Mutating a minibinder against a plant SHSP domain

The surface that the binder covers is made mostly of β-strands, with adjoining loops and a short stretch of helix, and it mixes aromatic, aliphatic and charged side chains. It belongs to an SHSP (small heat shock protein) domain-containing protein from the flowering plant group Mesangiospermae.

Target sequence: MTNTTSKDVAAFTDAKVDWRETPEAHVFKADLPGLKKEEVKVEVEDGNILQISGKRSSENEEKNDKWHRVERSSGKFMRRFKLPENAKVEEVKASMEKGVLSVTVPKMPERKPEVKSIDISG

The binder has 67 residues, with two helices joined by a loop.

Starting sequence: SLRKQIEYYEYRVIYANPEIESAHMFLRSPTLSKKERASYRRDIRRNTRLIAEYEAILAELRARLAQ

Structure prediction before any mutation:
Amino acid sequence: MTNTTSKDVAAFTDAKVDWRETPEAHVFKADLPGLKKEEVKVEVEDGNILQISGKRSSENEEKNDKWHRVERSSGKFMRRFKLPENAKVEEVKASMEKGVLSVTVPKMPERKPEVKSIDISG
Amino acid sequence: SLRKQIEYYEYRVIYANPEIESAHMFLRSPTLSKKERASYRRDIRRNTRLIAEYEAILAELRARLAQ
Repeated sequence: MTNTTSKDVAAFTDAKVDWRETPEAHVFKADLPGLKKEEVKVEVEDGNILQISGKRSSENEEKNDKWHRVERSSGKFMRRFKLPENAKVEEVKASMEKGVLSVTVPKMPERKPEVKSIDISG
Repeated sequence: SLRKQIEYYEYRVIYANPEIESAHMFLRSPTLSKKERASYRRDIRRNTRLIAEYEAILAELRARLAQ
């Protein structure tokens, strides 16, 4: 019986997440095939940690005891990202479509130098 | 029990890995300050050391469990 091993830990953390930075946002995309959006959570912890978590389900069996073979492991996953300081964590938006979770974290506007014109007298 | 100890250290590895991955991702950002870059590098070093310690413990615990 080898079901509680390093392999189980890797499966628990094996949600692949891509990150892309645009001028306006940090965008995360997670490929979560087979999960419903109700099985996925997107949370912000301590004001700066983005957490994406969920549980893969083996609910493919029919009721009435007929088991459809489901060999993929059922497990939880969790990914945590300590966001950089320019992230507007209060404006995070998430959506899920076709098994892909998209999380958009807007960036704070780039601060422009203040320029003041000085009149020259004389 | 051995199984509970294994679960504990597996959890510790799970929580350390995301910080390493996050730090590597954000170190690619052109908008990070020098201070933020240093902070992410420290996080990588610290969590890498922790994972190595936890995996050594896990290897010993798993070997004991297999007997």

All structures and effects on binding described here are computed predictions, and none is a laboratory measurement. Each variant is built on and compared with the reference, the best design so far. The first reference is the starting design, which cannot be placed on the target with confidence.

1. The D43N variant's predicted affinity for the target decreases. The mutation removes a negative charge from binder helix 2. Neither design has a reliable placement, so contacts cannot explain the loss. Asp43 stays.

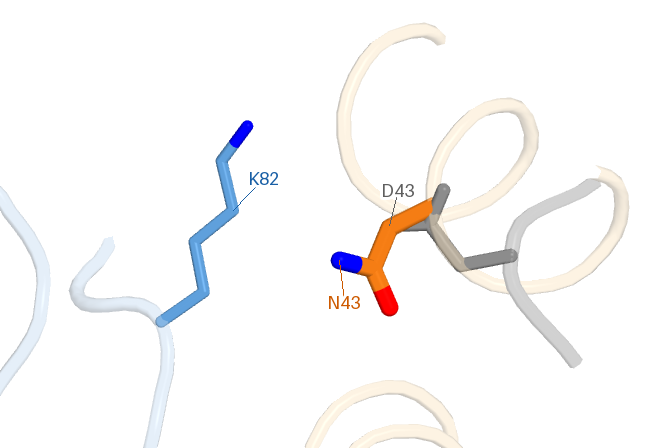
D43N near target Lys82, with the old side chain in gray, the new one in orange and target residues in blue. Only one of the repeated predictions is pictured each time, with dashes for its possible hydrogen bonds; only those that persist from model to model count as bonds in the text.

2. For mutation E36L, the predicted affinity flag is down. A hydrophobic side chain replaces an acid on helix 2, and the binder still finds no definite position, leaving the cause open. Glu36 stays.

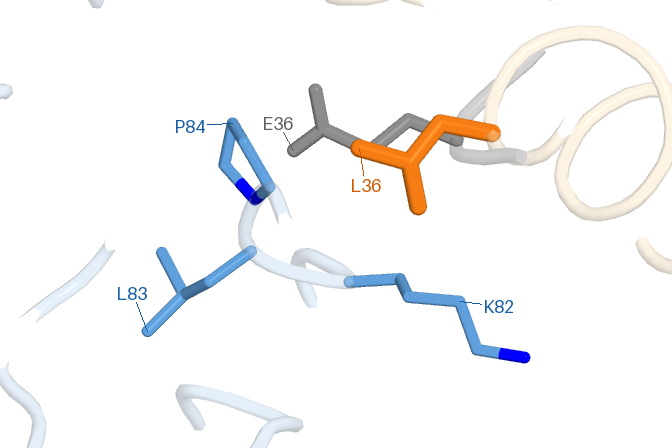
E36L with target Lys82, Leu83 and Pro84, the old binder laid onto the new pose.

3. The P18S variant is a keeper, predicted to bind the target far better. The binder now docks confidently, and its Ser18, in helix 1, hydrogen-bonds to target Arg79 and the backbone of Arg80. Proline cannot donate a hydrogen bond and tends to distort helices, so serine may both relieve the helix and supply a partner for the target strand. This becomes the reference.

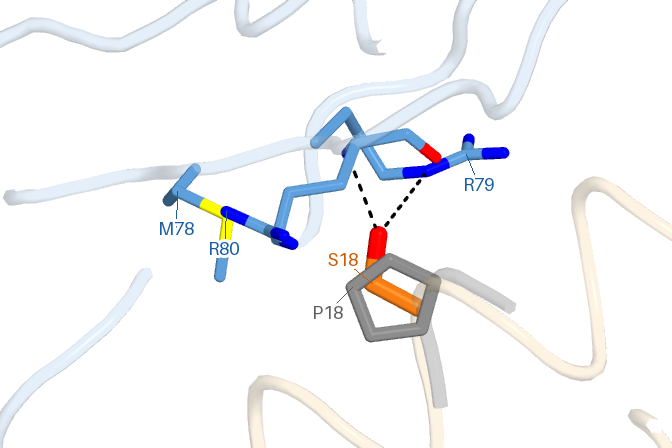
P18S with target Met78, Arg79 and Arg80.

4. If the binder takes on S18F, S22A and R62S, its engagement with the target is expected to be greatly impaired. The docking becomes uncertain again. In the reference, binder Ser18 and Ser22 both hydrogen-bond to target Arg79 and the Arg80 backbone, and Ser22 also rests against target Phe81. Binder Arg62, on helix 2, makes no lasting contact. Losing the hydroxyls is a plausible cause, although no mutation is isolated and none is kept.

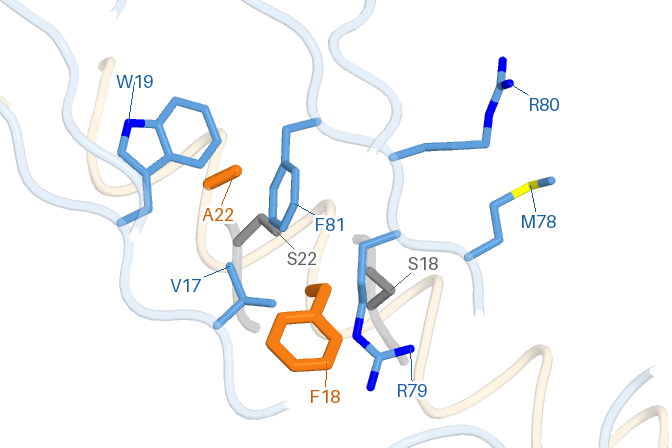
S18F and S22A with target Trp19, Met78, Arg79, Arg80 and Phe81.

5. The Y15K variant's predicted affinity for the target increases. Lys15 on binder helix 1 lies against target Met78 and Arg80, as the tyrosine does. It also brings a positive charge close to that arginine, and binder Thr31 stops packing against target Glu21, so the contacts do not account for the gain. Y15K is carried forward.

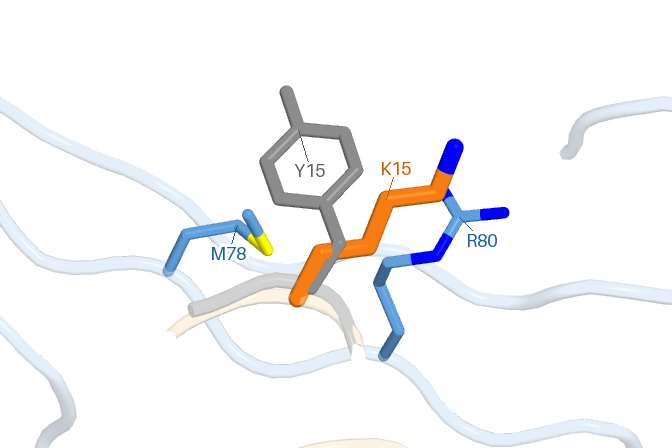
Y15K with target Met78 and Arg80.

6. For mutations S22M, S29V and Y40Q, the predicted affinity flag is sharply down. No dependable binding position remains. In the reference, binder Ser22 hydrogen-bonds to the target Arg80 backbone, binder loop residue Ser29 to target Glu21, and Tyr40 on binder helix 2 to the target Lys82 backbone. They also touch target Phe81, Trp19 and Lys82, respectively. Disturbing any of these could be responsible, and the reference stands.

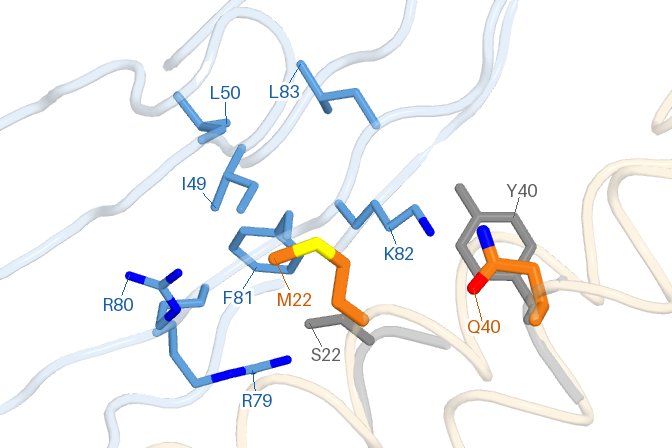
S22M and Y40Q with target Arg80, Phe81 and Lys82, the variant laid onto the earlier design's pose.

7. The T31Y variant shows no real gain or loss in predicted binding. In the binder loop, Thr31 hydrogen-bonds to target Glu21 and Asn86, whereas tyrosine lies across target Glu21, Thr22 and Pro23. The added packing seems to offset the lost polar contacts. The reference is unchanged.

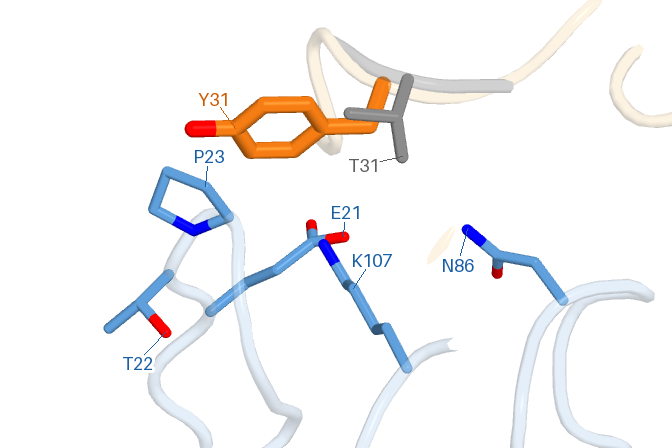
T31Y with target Glu21, Thr22, Pro23 and Asn86.

8. If the binder takes on M25V, its engagement is predicted to be severely impaired. Met25 on helix 1 spans target Trp19 and Phe81, but valine reaches only Trp19. Neighbouring binder Phe26 also loses touch with target Lys82 and Leu83. This aromatic patch appears to need methionine's length and flexibility, and Met25 stays.

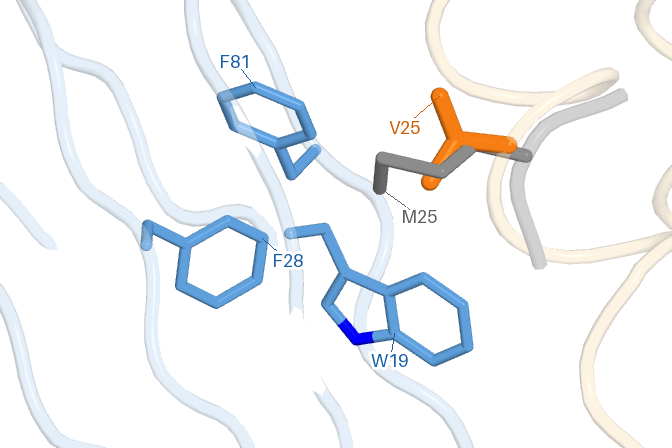
M25V with target Trp19, Phe28 and Phe81.

9. With Y11L, I14V and T31Y together, predicted affinity increases. On binder helix 1, Leu11 keeps the tyrosine's contact with target Met78 and adds Phe12. Binder Val14 settles against target Phe12, where isoleucine only grazes Phe12 and Met78. Binder Tyr31 again trades hydrogen bonds for packing, and binder Phe26 loses target Lys82. Since T31Y alone is neutral, a better fit around Phe12 may explain the gain, but no single mutation can be credited. All three enter the reference.

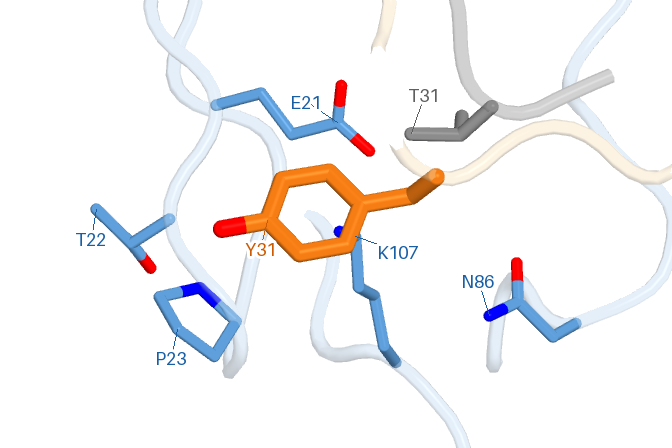
T31Y with target Glu21, Thr22, Pro23, Asn86 and Lys107.

10. For mutation S29F, the computed affinity flag is far down. Phenylalanine still touches target Trp19 but cannot make serine's hydrogen bond to target Glu21, and binder Tyr31 loses its packing on target Glu21, Thr22 and Pro23. New hydrogen bonds from binder Ser22 to target Arg79 and binder Ser39 to target Lys82 do not compensate. A small polar residue probably helps seat the loop, and Ser29 stays.

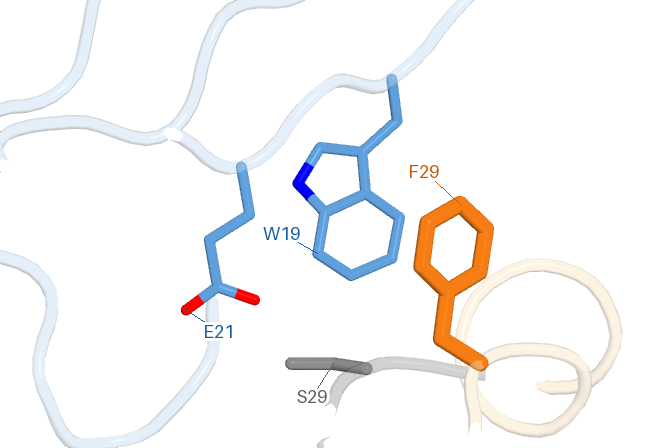
S29F with target Trp19 and Glu21.

11. The E19D variant brings essentially no gain and no loss in modelled binding. Either acid on binder helix 1 lies against target Arg80 and forms a salt bridge with it, suggesting that side-chain length matters little here. The reference keeps Glu19.

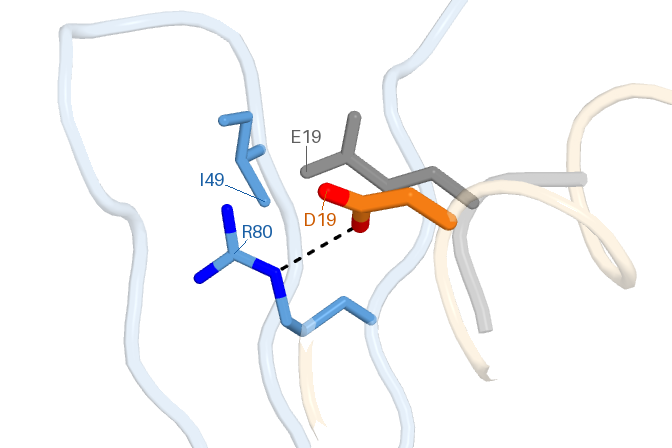
E19D with target Ile49 and Arg80.

12. If the binder takes on K15D, its engagement is expected to be much weaker. An acid might seem a better neighbour for target Arg80, but aspartate hardly reaches the Met78 and Arg80 side chains that lysine lies along. Binder Leu11 also loses target Met78, and binder Glu19 loses its salt bridge to Arg80. Tyrosine and lysine both pack here, so reach seems to matter more than opposite charge. Lys15 stays.

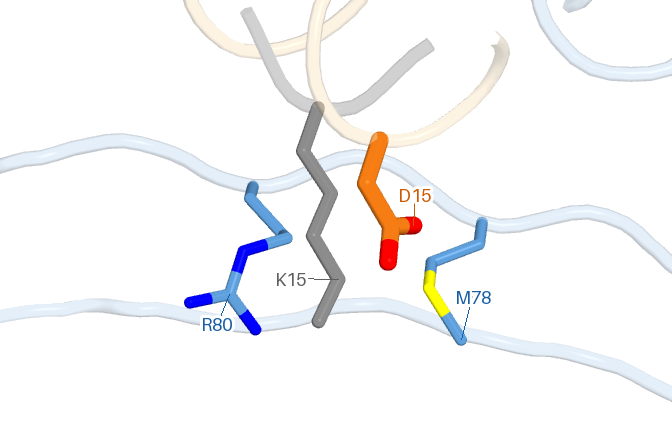
K15D with target Met78 and Arg80.

13. The E10R variant's predicted affinity is roughly maintained. Glu10 on binder helix 1 only brushes target Asp8 and Val9, while arginine packs against Asp8 and forms a salt bridge with it. Binder Ser22 also gains a hydrogen bond to target Arg79. The contacts leave the lack of benefit unexplained, and the mutation is not kept.

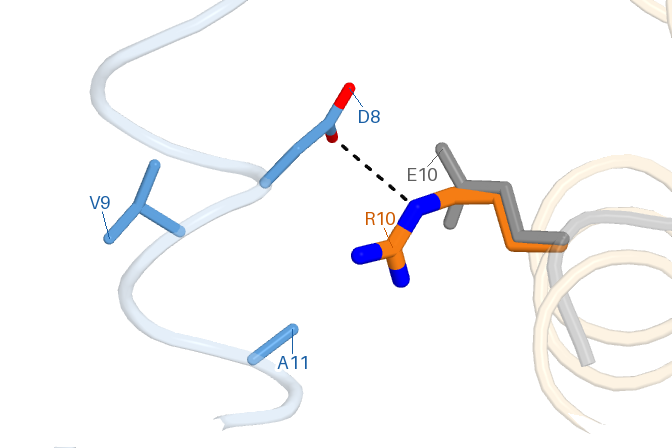
E10R with target Asp8, Val9 and Ala11.

14. For mutation E36R, the predicted affinity flag is steeply down. Binder Glu36 rests against target Glu85 and hydrogen-bonds to its backbone despite their like charges. Arginine makes only glancing contact with target Pro84 and Glu85. The backbone bond probably outweighs the repulsion, and leucine, unfavorable in variant 2, cannot supply it either. Glu36 stays.

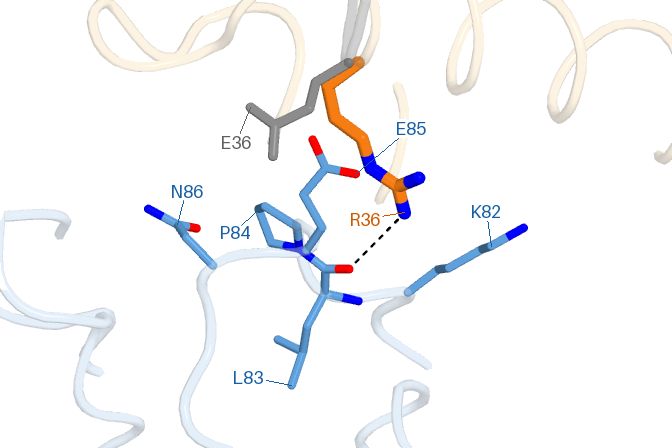
E36R with target Pro84, Glu85 and Asn86.

15. The F26V variant is a drop, predicted to bind worse. Phe26 on binder helix 1 nestles among target Trp19, His26, Phe28, Phe81, Leu83 and Pro84, whereas valine merely skims Trp19 and Pro84 and probably leaves the pocket underfilled. Binder Tyr31 also loses target Thr22 and Pro23. New contacts from binder Met25 to target Asp18 and binder Ser39 to target Lys82 do not make up the difference.

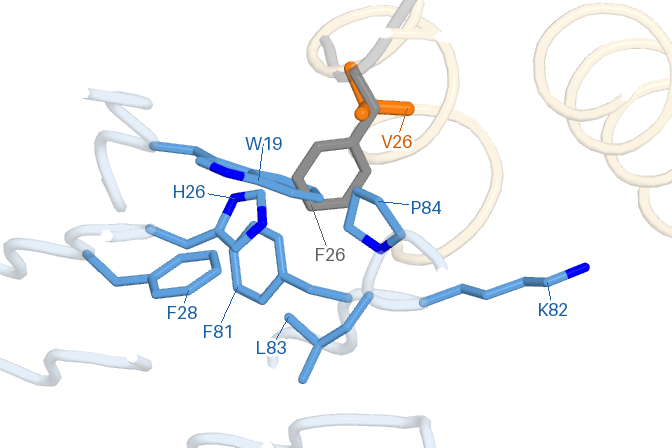
F26V with target Trp19, His26, Phe28, Phe81, Leu83 and Pro84.

16. If the binder takes on Y40V, its modelled engagement is greatly impaired. Tyrosine lies along target Lys82 and hydrogen-bonds to its backbone, while valine holds no consistent contact. The binder shifts, its Phe26 losing target Pro84 and its Ser29 and Tyr31 losing their contacts with target Glu21. Tyr40 appears to steady the whole arrangement and is retained.

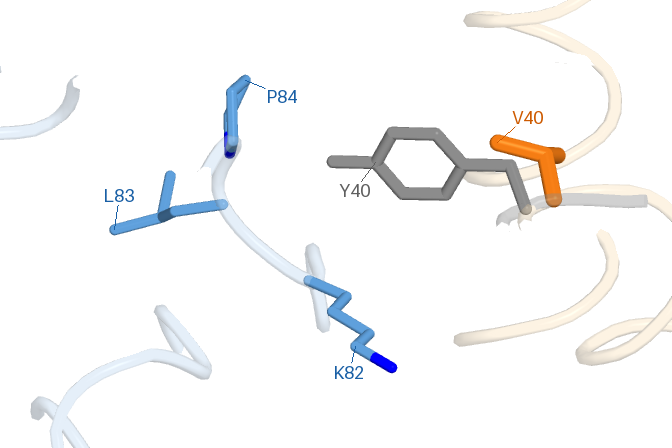
Y40V with target Lys82, Leu83 and Pro84.

17. The L11F variant's predicted affinity decreases. Phenylalanine keeps target Met78 but loses Phe12, and binder Tyr31 loses target Thr22. The original tyrosine also packs only against Met78, so leucine's shape seems to suit this site better than a ring. Leu11 stays.

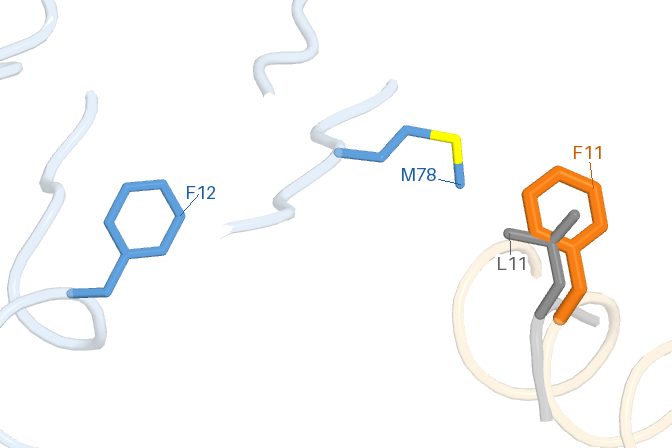
L11F with target Phe12 and Met78.

The best design is variant 9, which carries Y11L, I14V, Y15K, P18S and T31Y. Its interface is confidently modelled, and it is predicted to bind far better than the start.

Final sequence: SLRKQIEYYELRVVKANSEIESAHMFLRSPYLSKKERASYRRDIRRNTRLIAEYEAILAELRARLAQ

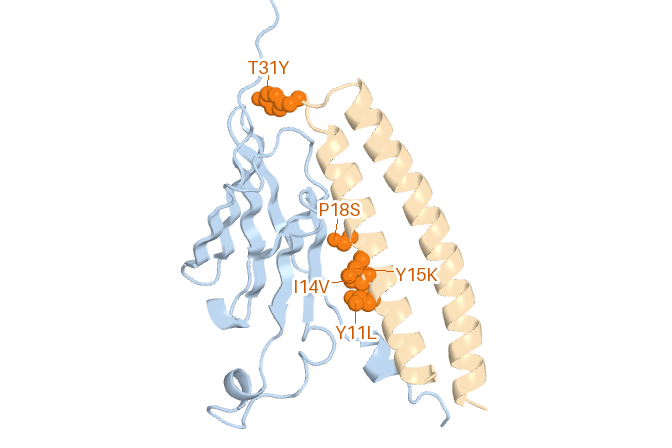
The final complex, with the target in pale blue, the binder in pale orange and side chains that differ from the start as orange spheres.

The predictions favor a binder that hydrogen-bonds to the target's backbone and covers the neighbouring aromatic patch. Binder positions 18 and 22 appear to suit small hydroxyl side chains facing target Arg79 and Arg80. Binder Tyr40 and Glu36 reach the backbone of target Lys82 and Glu85, respectively. The patch around target Trp19 and Phe81 favors a long hydrophobic side chain at binder position 25 and an aromatic ring at 26, with small, polar Ser29 nearby.

Further along the binder, the favored residues are leucine at 11, accompanied by valine at 14, against target Phe12, and a long side chain such as lysine at 15. Binder Glu19, Glu21 and Asp43 form salt bridges with target Arg80, Arg79 and Lys82, respectively, while binder positions 10, 19 and 31 tolerate the alternatives tried. The predictions disfavor proline at 18, bulk at 29, short side chains at 15, 25, 26 or 40, and charge matching that sacrifices packing or a backbone hydrogen bond.